# Reshaping a minibinder against SH3 domain-binding glutamic acid-rich-like protein

The surface in question lies toward the C-terminus of SH3 domain-binding glutamic acid-rich-like protein, where short helices meet strands and neighbouring loops. It mixes nonpolar side chains with polar and charged ones.

Target sequence: MVIKVYFSSVTGIPEVNSRQKLLYSILETKQIKYAIVDVSQDSNKDEKEYMIKYATQSGGTKSQPNPEVPFTPQIFNDGVYCGDYNSFEVANELGTLKEFLKING

Starting binder, a helical design of 77 residues: DEEFEEEEKEMAKELSKEFSDPEIKELIKIAYKLARKNIAAAINFYVKLRKFLSESEQEKVKRFIREFLRILRRAKQ

Backbone model:
């Protein structure tokens, strides 16, 4: 069971950068193991296409609520889509992060 | 589990009484039904819905979601 976080190391959107850092901090604090995929790298072209195909949540920000291509971060478990940062944040706030990530169940 | 489903339905009915708009009430019932099968989908649905809720209404929904999760966790014991 592998939690995979799609992220971009090259983004001009400060809110996306902050979200990616907060996501890692939360996962590490809760001792949740994860792998990362940098969708800005050409070597990850196939992984980026997979994220775009199956990430049904936009990852929208206050300044860009409905992007044409899903914003990072996007979270998967063993290839099954969990959600965008907006959903992750709510799951964490409500204490349901393990259920959201499909861990233990 | 049929007993578990009935508790979920009752909680959704209680939450929907906090809202007067019948479309919002129906959406809340859908969200609870989704949560039984896929909590991530239910959370995403709430994230989209909360833009139409006041801060007070959002707190009511969060409180009910936390109680719903207690019921789910108890059922797994």
């Amino acid at each position: 069971m592998v939690i995979k976080v799609y992220f971009s190391s090259v983004t001009g959107i400060p809110e996306v950068n902050s979200r990616q850092k907060l996501l890692y901090s939360i996962l590490e604090t809760k001792q949740i193991k994860y792998a990362i995929v940098d969708v800005s790298q050409d070597s990850n072209k196939d992984e980026k296409e997979y994220m775009i195909k199956y990430a049904t949540q936009s990852g929208g920000t206050k300044s860009q609520p409905n992007p044409e291509v899903p914003f990072t971060p996007q979270i998967f478990n063993d290839g099954v889509y969990c959600g965008d940062y907006n959903s992750f944040e709510v799951a964490n706030e409500l204490g349901t992060l393990k259920e959201f990530l499909k861990i233990n169940g | 589990d049929e007993e578990f489903e009935e508790e979920e339905k009752e909680m959704a009915k209680e939450l929907s009484k906090e809202f007067s708009d019948p479309e919002i009430k129906e959406l809340i019932k859908i969200a609870y039904k989704l949560a039984r099968k896929n909590i991530a989908a239910a959370i995403n649905f709430y994230v989209k819905l909360r833009k139409f809720l006041s801060e007070s209404e959002q707190e009511k929904v969060k409180r009910f979601i936390r109680e719903f999760l207690r019921i789910l966790r108890r059922a797994k014991q």

All structures and outcomes here came from computation, and none was measured at the bench. In each round, a script made substitutions in the running best binder, and the variant was compared with that parent. The starting design had no reliably modelled position on the target.

## Round 1: R50H, I65H and R66A

With R50H in helix 3 and I65H and R66A in helix 4, the binder scored below the starting design. The set removed positive charge and replaced an aliphatic side chain with a polar ring. Neither version docked convincingly, so no contact could be blamed.

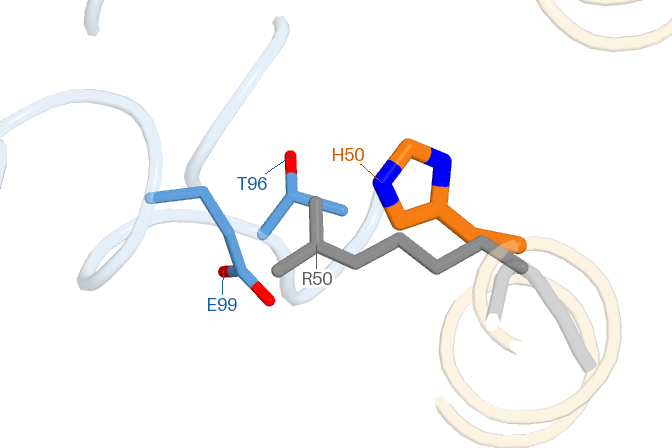
R50H near target T96 and E99, with the old binder laid onto the new pose; in close-ups, old side chains are gray, new ones orange and target residues blue. The close-ups each come from a single predicted structure, whose polar contacts are dashed; the description keeps to bonds found in a majority of the models.

## Round 2: I65T

On its own, I65T gave a predicted loss. Threonine kept the β-branch but was smaller and more polar. Position 65 may prefer a hydrophobic residue, which would also fit the histidine result, though the placement remained uncertain.

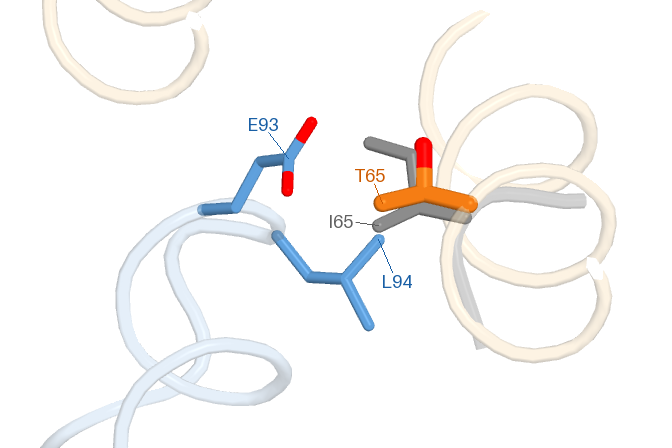
I65T near target E93 and L94, with the old binder laid onto the new pose.

## Round 3: A40M, N44Q, V47S and K76Q

Combining A40M, N44Q and V47S in helix 3 with K76Q in helix 4 had a negative predicted effect. Positions 40 and 44 grew longer, 47 became polar and 76 lost its charge. No dependable binding mode emerged, and the effects could not be separated.

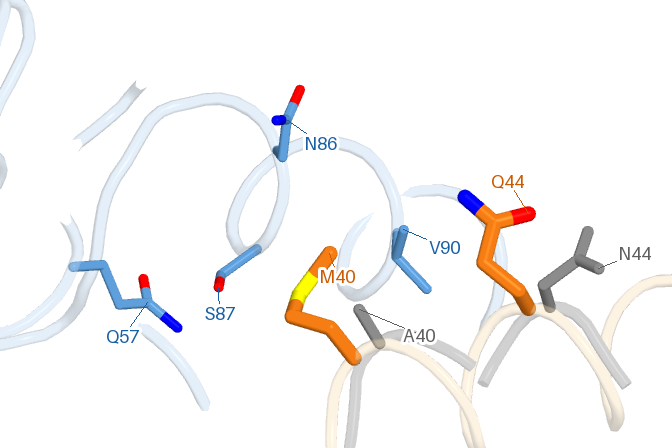
A40M and N44Q near target Q57, N86, S87 and V90, with the old binder laid onto the new pose.

## Round 4: A40V, R66M, R73V and K76R

The variant carrying A40V, R66M, R73V and K76R was predicted to bind worse. It added bulk at position 40 in helix 3 and traded arginines in helix 4 for nonpolar residues, while position 76 stayed basic. Again, there were no trustworthy contacts to interpret.

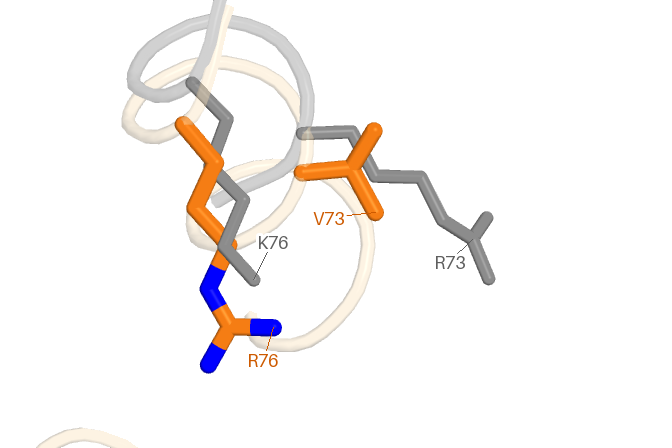
R73V and K76R, with the old binder laid onto the new pose and no target residue close enough to draw.

## Round 5: R73K

R73K, in helix 4, scored below the running best. Lysine kept the charge but, like the earlier valine, lacked arginine's guanidinium group. That group may matter here, although the unsettled docking could not confirm it.

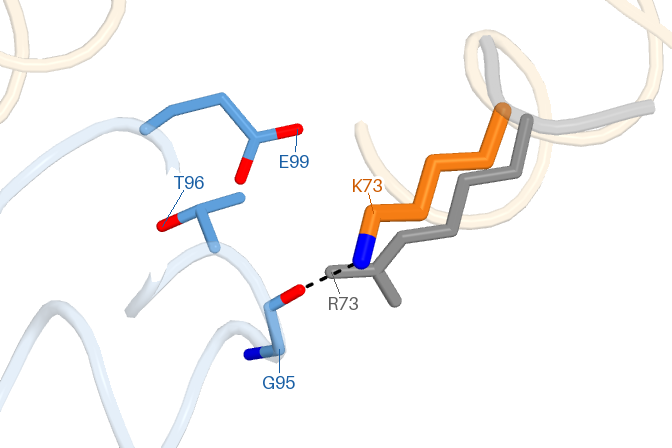
R73K near target G95, T96 and E99, with the old binder laid onto the new pose.

## Round 6: R50M

For R50M, in helix 3, the predicted effect was negative. Both methionine and the earlier histidine gave up a full positive charge, a possible cost beside this acidic surface. The models were too uncertain to identify a partner for the arginine.

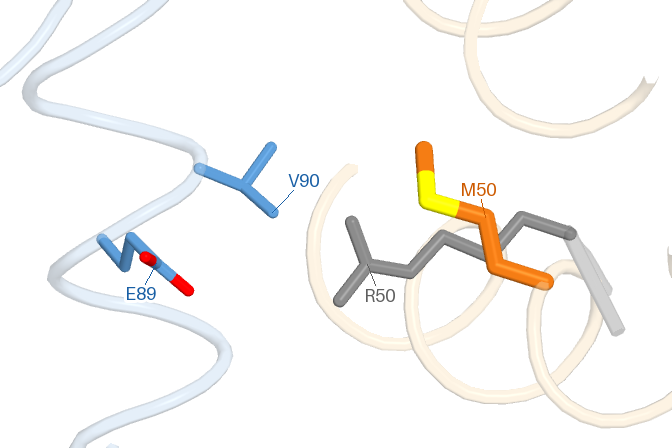
R50M with target E89 and V90.

## Round 7: I43L

Swapping isomers in helix 3 with I43L brought a predicted loss. Size and hydrophobicity hardly changed, which suggested that side-chain shape mattered, but the binder still had no settled position.

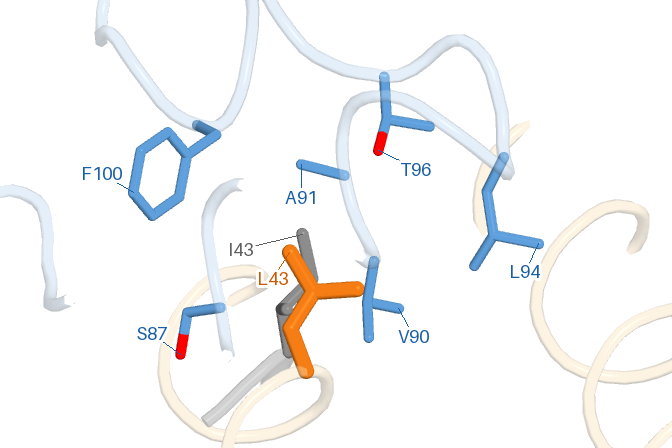
I43L with target S87, V90, A91, L94, T96 and F100.

## Round 8: K9L

The K9L variant was predicted to bind worse than its parent. A charged residue in helix 1 became hydrophobic, and with neither design reliably docked, the cause stayed unclear.

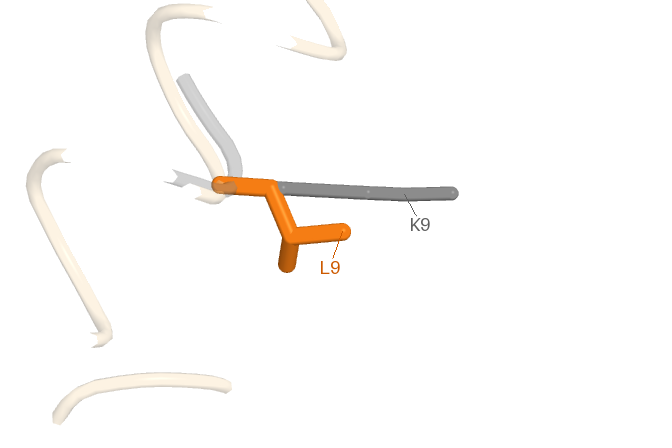
K9L, with the old binder laid onto the new pose and no target residue close enough to draw.

## Round 9: I43M

I43M scored below the starting design, which was still the running best. Methionine, like leucine, lacks isoleucine's β-branch, so both results could reflect a preference for that shape in helix 3. This model also left the contacts unresolved.

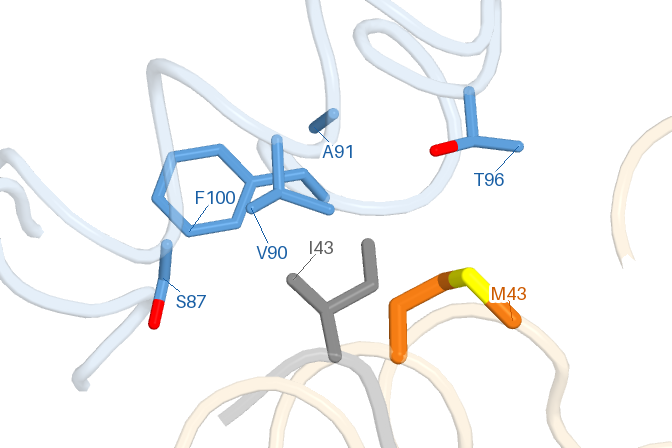
I43M with target S87, V90, A91, T96 and F100.

## Round 10: L72K

L72K, in helix 4, produced a large predicted gain and became the running best. The binder now docked in a well-defined way, yet K72 itself made no consistent contact with the target. The effect was presumably indirect. Replacing leucine with a charged residue may have altered the packing of helix 4 or discouraged a competing arrangement.

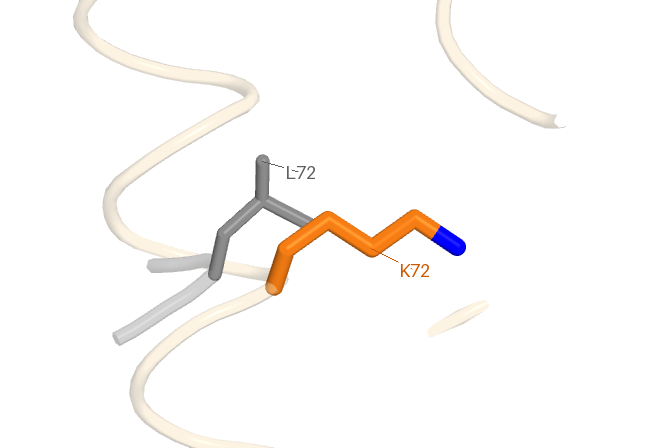
L72K, with no target residue close enough to draw.

## Round 11: L69V

With L69V, the modelled interface improved, and the substitution was carried forward. Both the old leucine and the new valine lay against target T96 and E99. Since the partners were unchanged, the shorter side chain may simply have let helix 4 sit more comfortably against them.

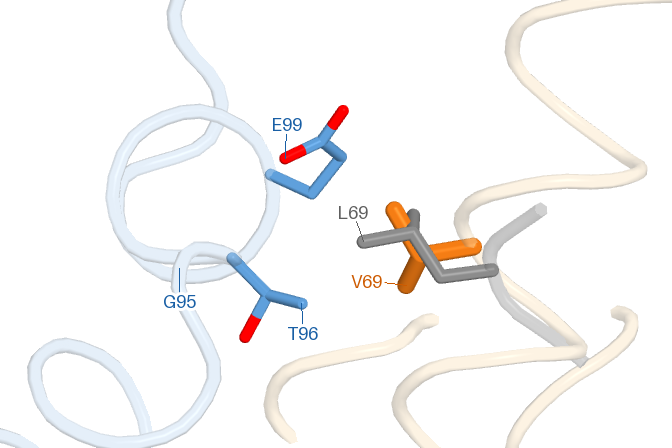
L69V with target G95, T96 and E99.

## Round 12: D1S, A12Y and R36K

Together, D1S at the N-terminus, A12Y in helix 1 and R36K in helix 2 scored above the running best, and all were kept. None of these positions consistently touched the target before or after. The lost acid or the new aromatic ring might have acted through overall charge or the binder's fold, but the contacts offered no explanation.

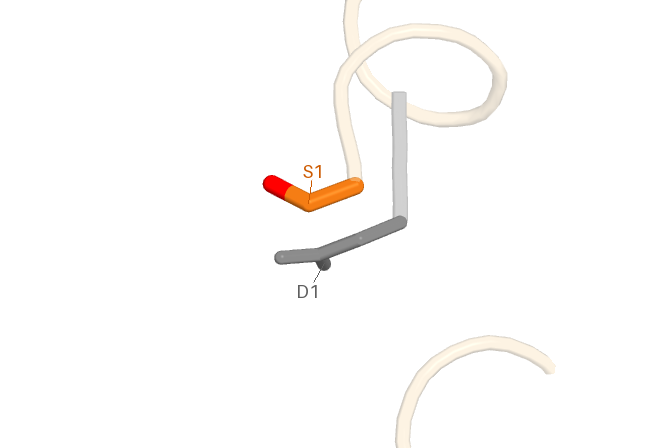
D1S, with no target residue close enough to draw.

## Round 13: N44L, Y46E, K48N and V69M

When N44L, Y46E and K48N in helix 3 were joined by V69M in helix 4, the modelled interface deteriorated sharply. The binder no longer held a reliable position, and the set was discarded.

Every replaced residue had been in contact with the target. Binder N44 had hydrogen-bonded to target S87 and the C82 backbone, while resting against Q57 and sharing a backbone hydrogen bond with it. Binder Y46 had covered target V90, binder K48 had hydrogen-bonded to the target's T56 backbone, and binder V69 had met target T96 and E99.

Leucine cannot form side-chain hydrogen bonds, glutamate is a poor partner for valine, asparagine has less reach than lysine, and methionine restored length at position 69. Any of these could have contributed.

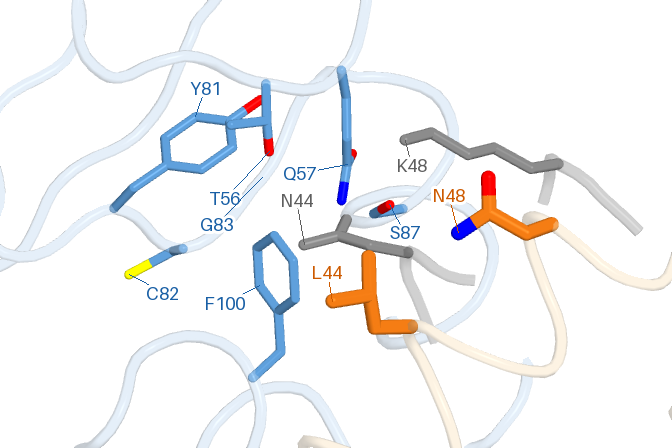
N44L and K48N with target T56, Q57, C82, S87 and their neighbours.

## Round 14: E10K

E10K left predicted binding about the same and was not adopted in this round. Neither glutamate nor lysine at this helix 1 position engaged the target, consistent with the neutral result of reversing the charge.

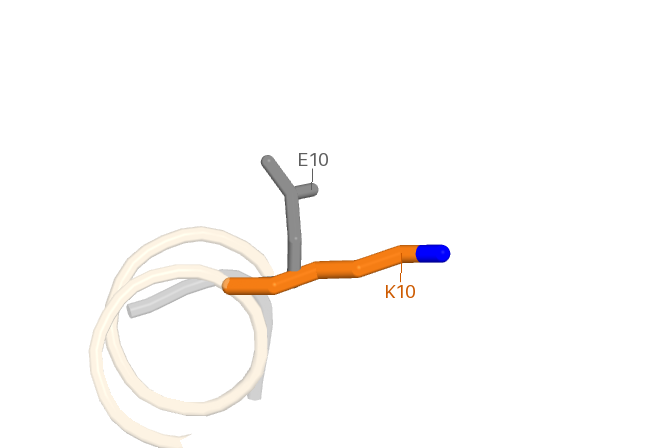
E10K, with no target residue close enough to draw.

## Round 15: E6R, E10K, M11L and N38D

The combination of E6R, E10K and M11L in helix 1 with N38D in the loop before helix 3 was predicted to bind better. It became the running best.

The helix 1 positions stayed out of steady contact, while binder residue 38 went from a hydrogen bond to a salt bridge with target K102. That charge pairing was the most direct candidate explanation, and E10K alone had done little. N38D was never isolated, however, so the predicted gain belonged to the set.

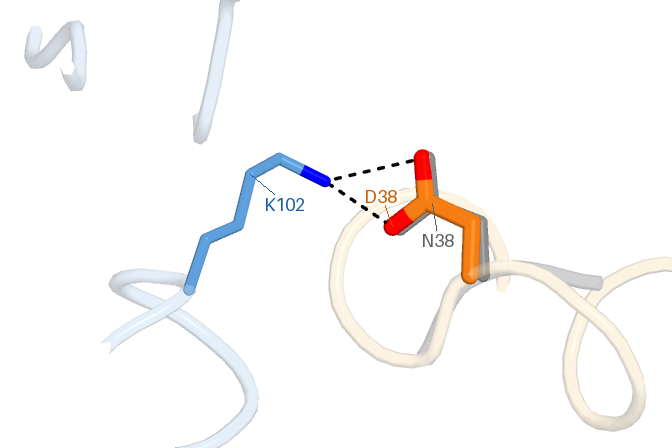
N38D with target K102.

## Round 16: N44D

A predicted loss followed N44D, and the asparagine stayed. Aspartate still leaned on target Q57, but the hydrogen bonds to target Q57, C82 and S87 disappeared. The changes spread along helix 3: binder A40 left target C82, binder K48 lost the target's T56 backbone, and binder V47 shifted from target S87 to V90.

Aspartate resembles asparagine in shape but lacks its amide donor. The site probably needs that donor at the right reach, which would also fit the results of the sets containing leucine and the longer glutamine.

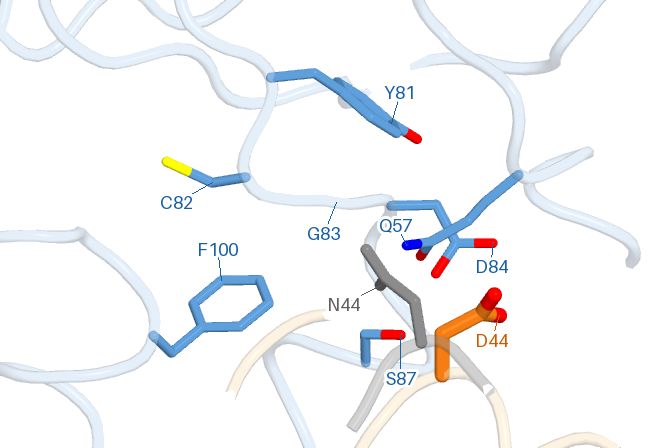
N44D with target Q57, C82, D84, S87 and their neighbours.

## Round 17: I39K

I39K, at the start of helix 3, had a negative predicted effect and was dropped. Both side chains packed against target E99, but lysine formed no salt bridge with it. The substitution apparently gave up a compact hydrophobic residue without a charge pair in return.

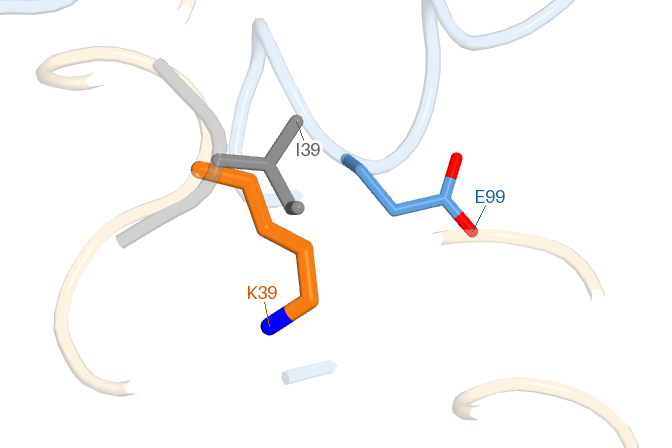
I39K with target E99.

## The resulting design

The best design overall came from round 15 and carried D1S, E6R, E10K, M11L, A12Y, R36K, N38D, L69V and L72K. It scored far above the start and had a confidently modelled interface.

Final sequence: SEEFEREEKKLYKELSKEFSDPEIKELIKIAYKLAKKDIAAAINFYVKLRKFLSESEQEKVKRFIREFVRIKRRAKQ

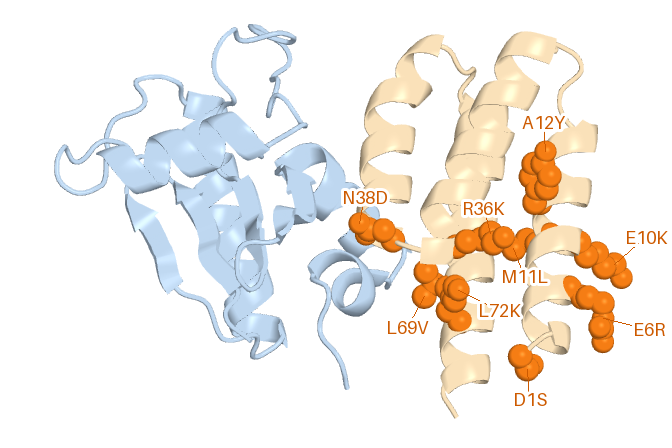
The whole final complex, with the target pale blue, the binder pale orange and side chains that differ from the start as orange spheres.

## What the predictions favor on this target

The predictions favor a nonpolar core on binder helix 3, with β-branched I43 against target S87, V90, A91 and F100. Around it, small A40 met target C82 and F100, I39 met target E99, Y46 covered target V90, and V47 lay on target N86 and S87. The polar edge suited a neutral amide at binder position 44, with K48 reaching the target's T56 backbone.

On helix 4, they favor hydrophobic I65 against target L94 and short V69 against target T96 and E99. Lysine was strongly preferred to leucine at binder position 72, despite making no steady contact.

Complementary charges completed the modelled interface. Binder D38 paired with target K102, binder K62 paired with target E93 while packing on L94, and binder R73 paired with target E99 while hydrogen-bonding to the G95 backbone. Binder E59 remained near the like-charged target E93, a possible liability that went untested.

The predictions argue against lysine at binder positions 39 or 73, leucine or methionine at 43, aspartate at 44, methionine at 50, threonine at 65 and leucine at 9. Apart from the results at 39 and 44, these warnings came from designs without a reliable docking and deserve more caution.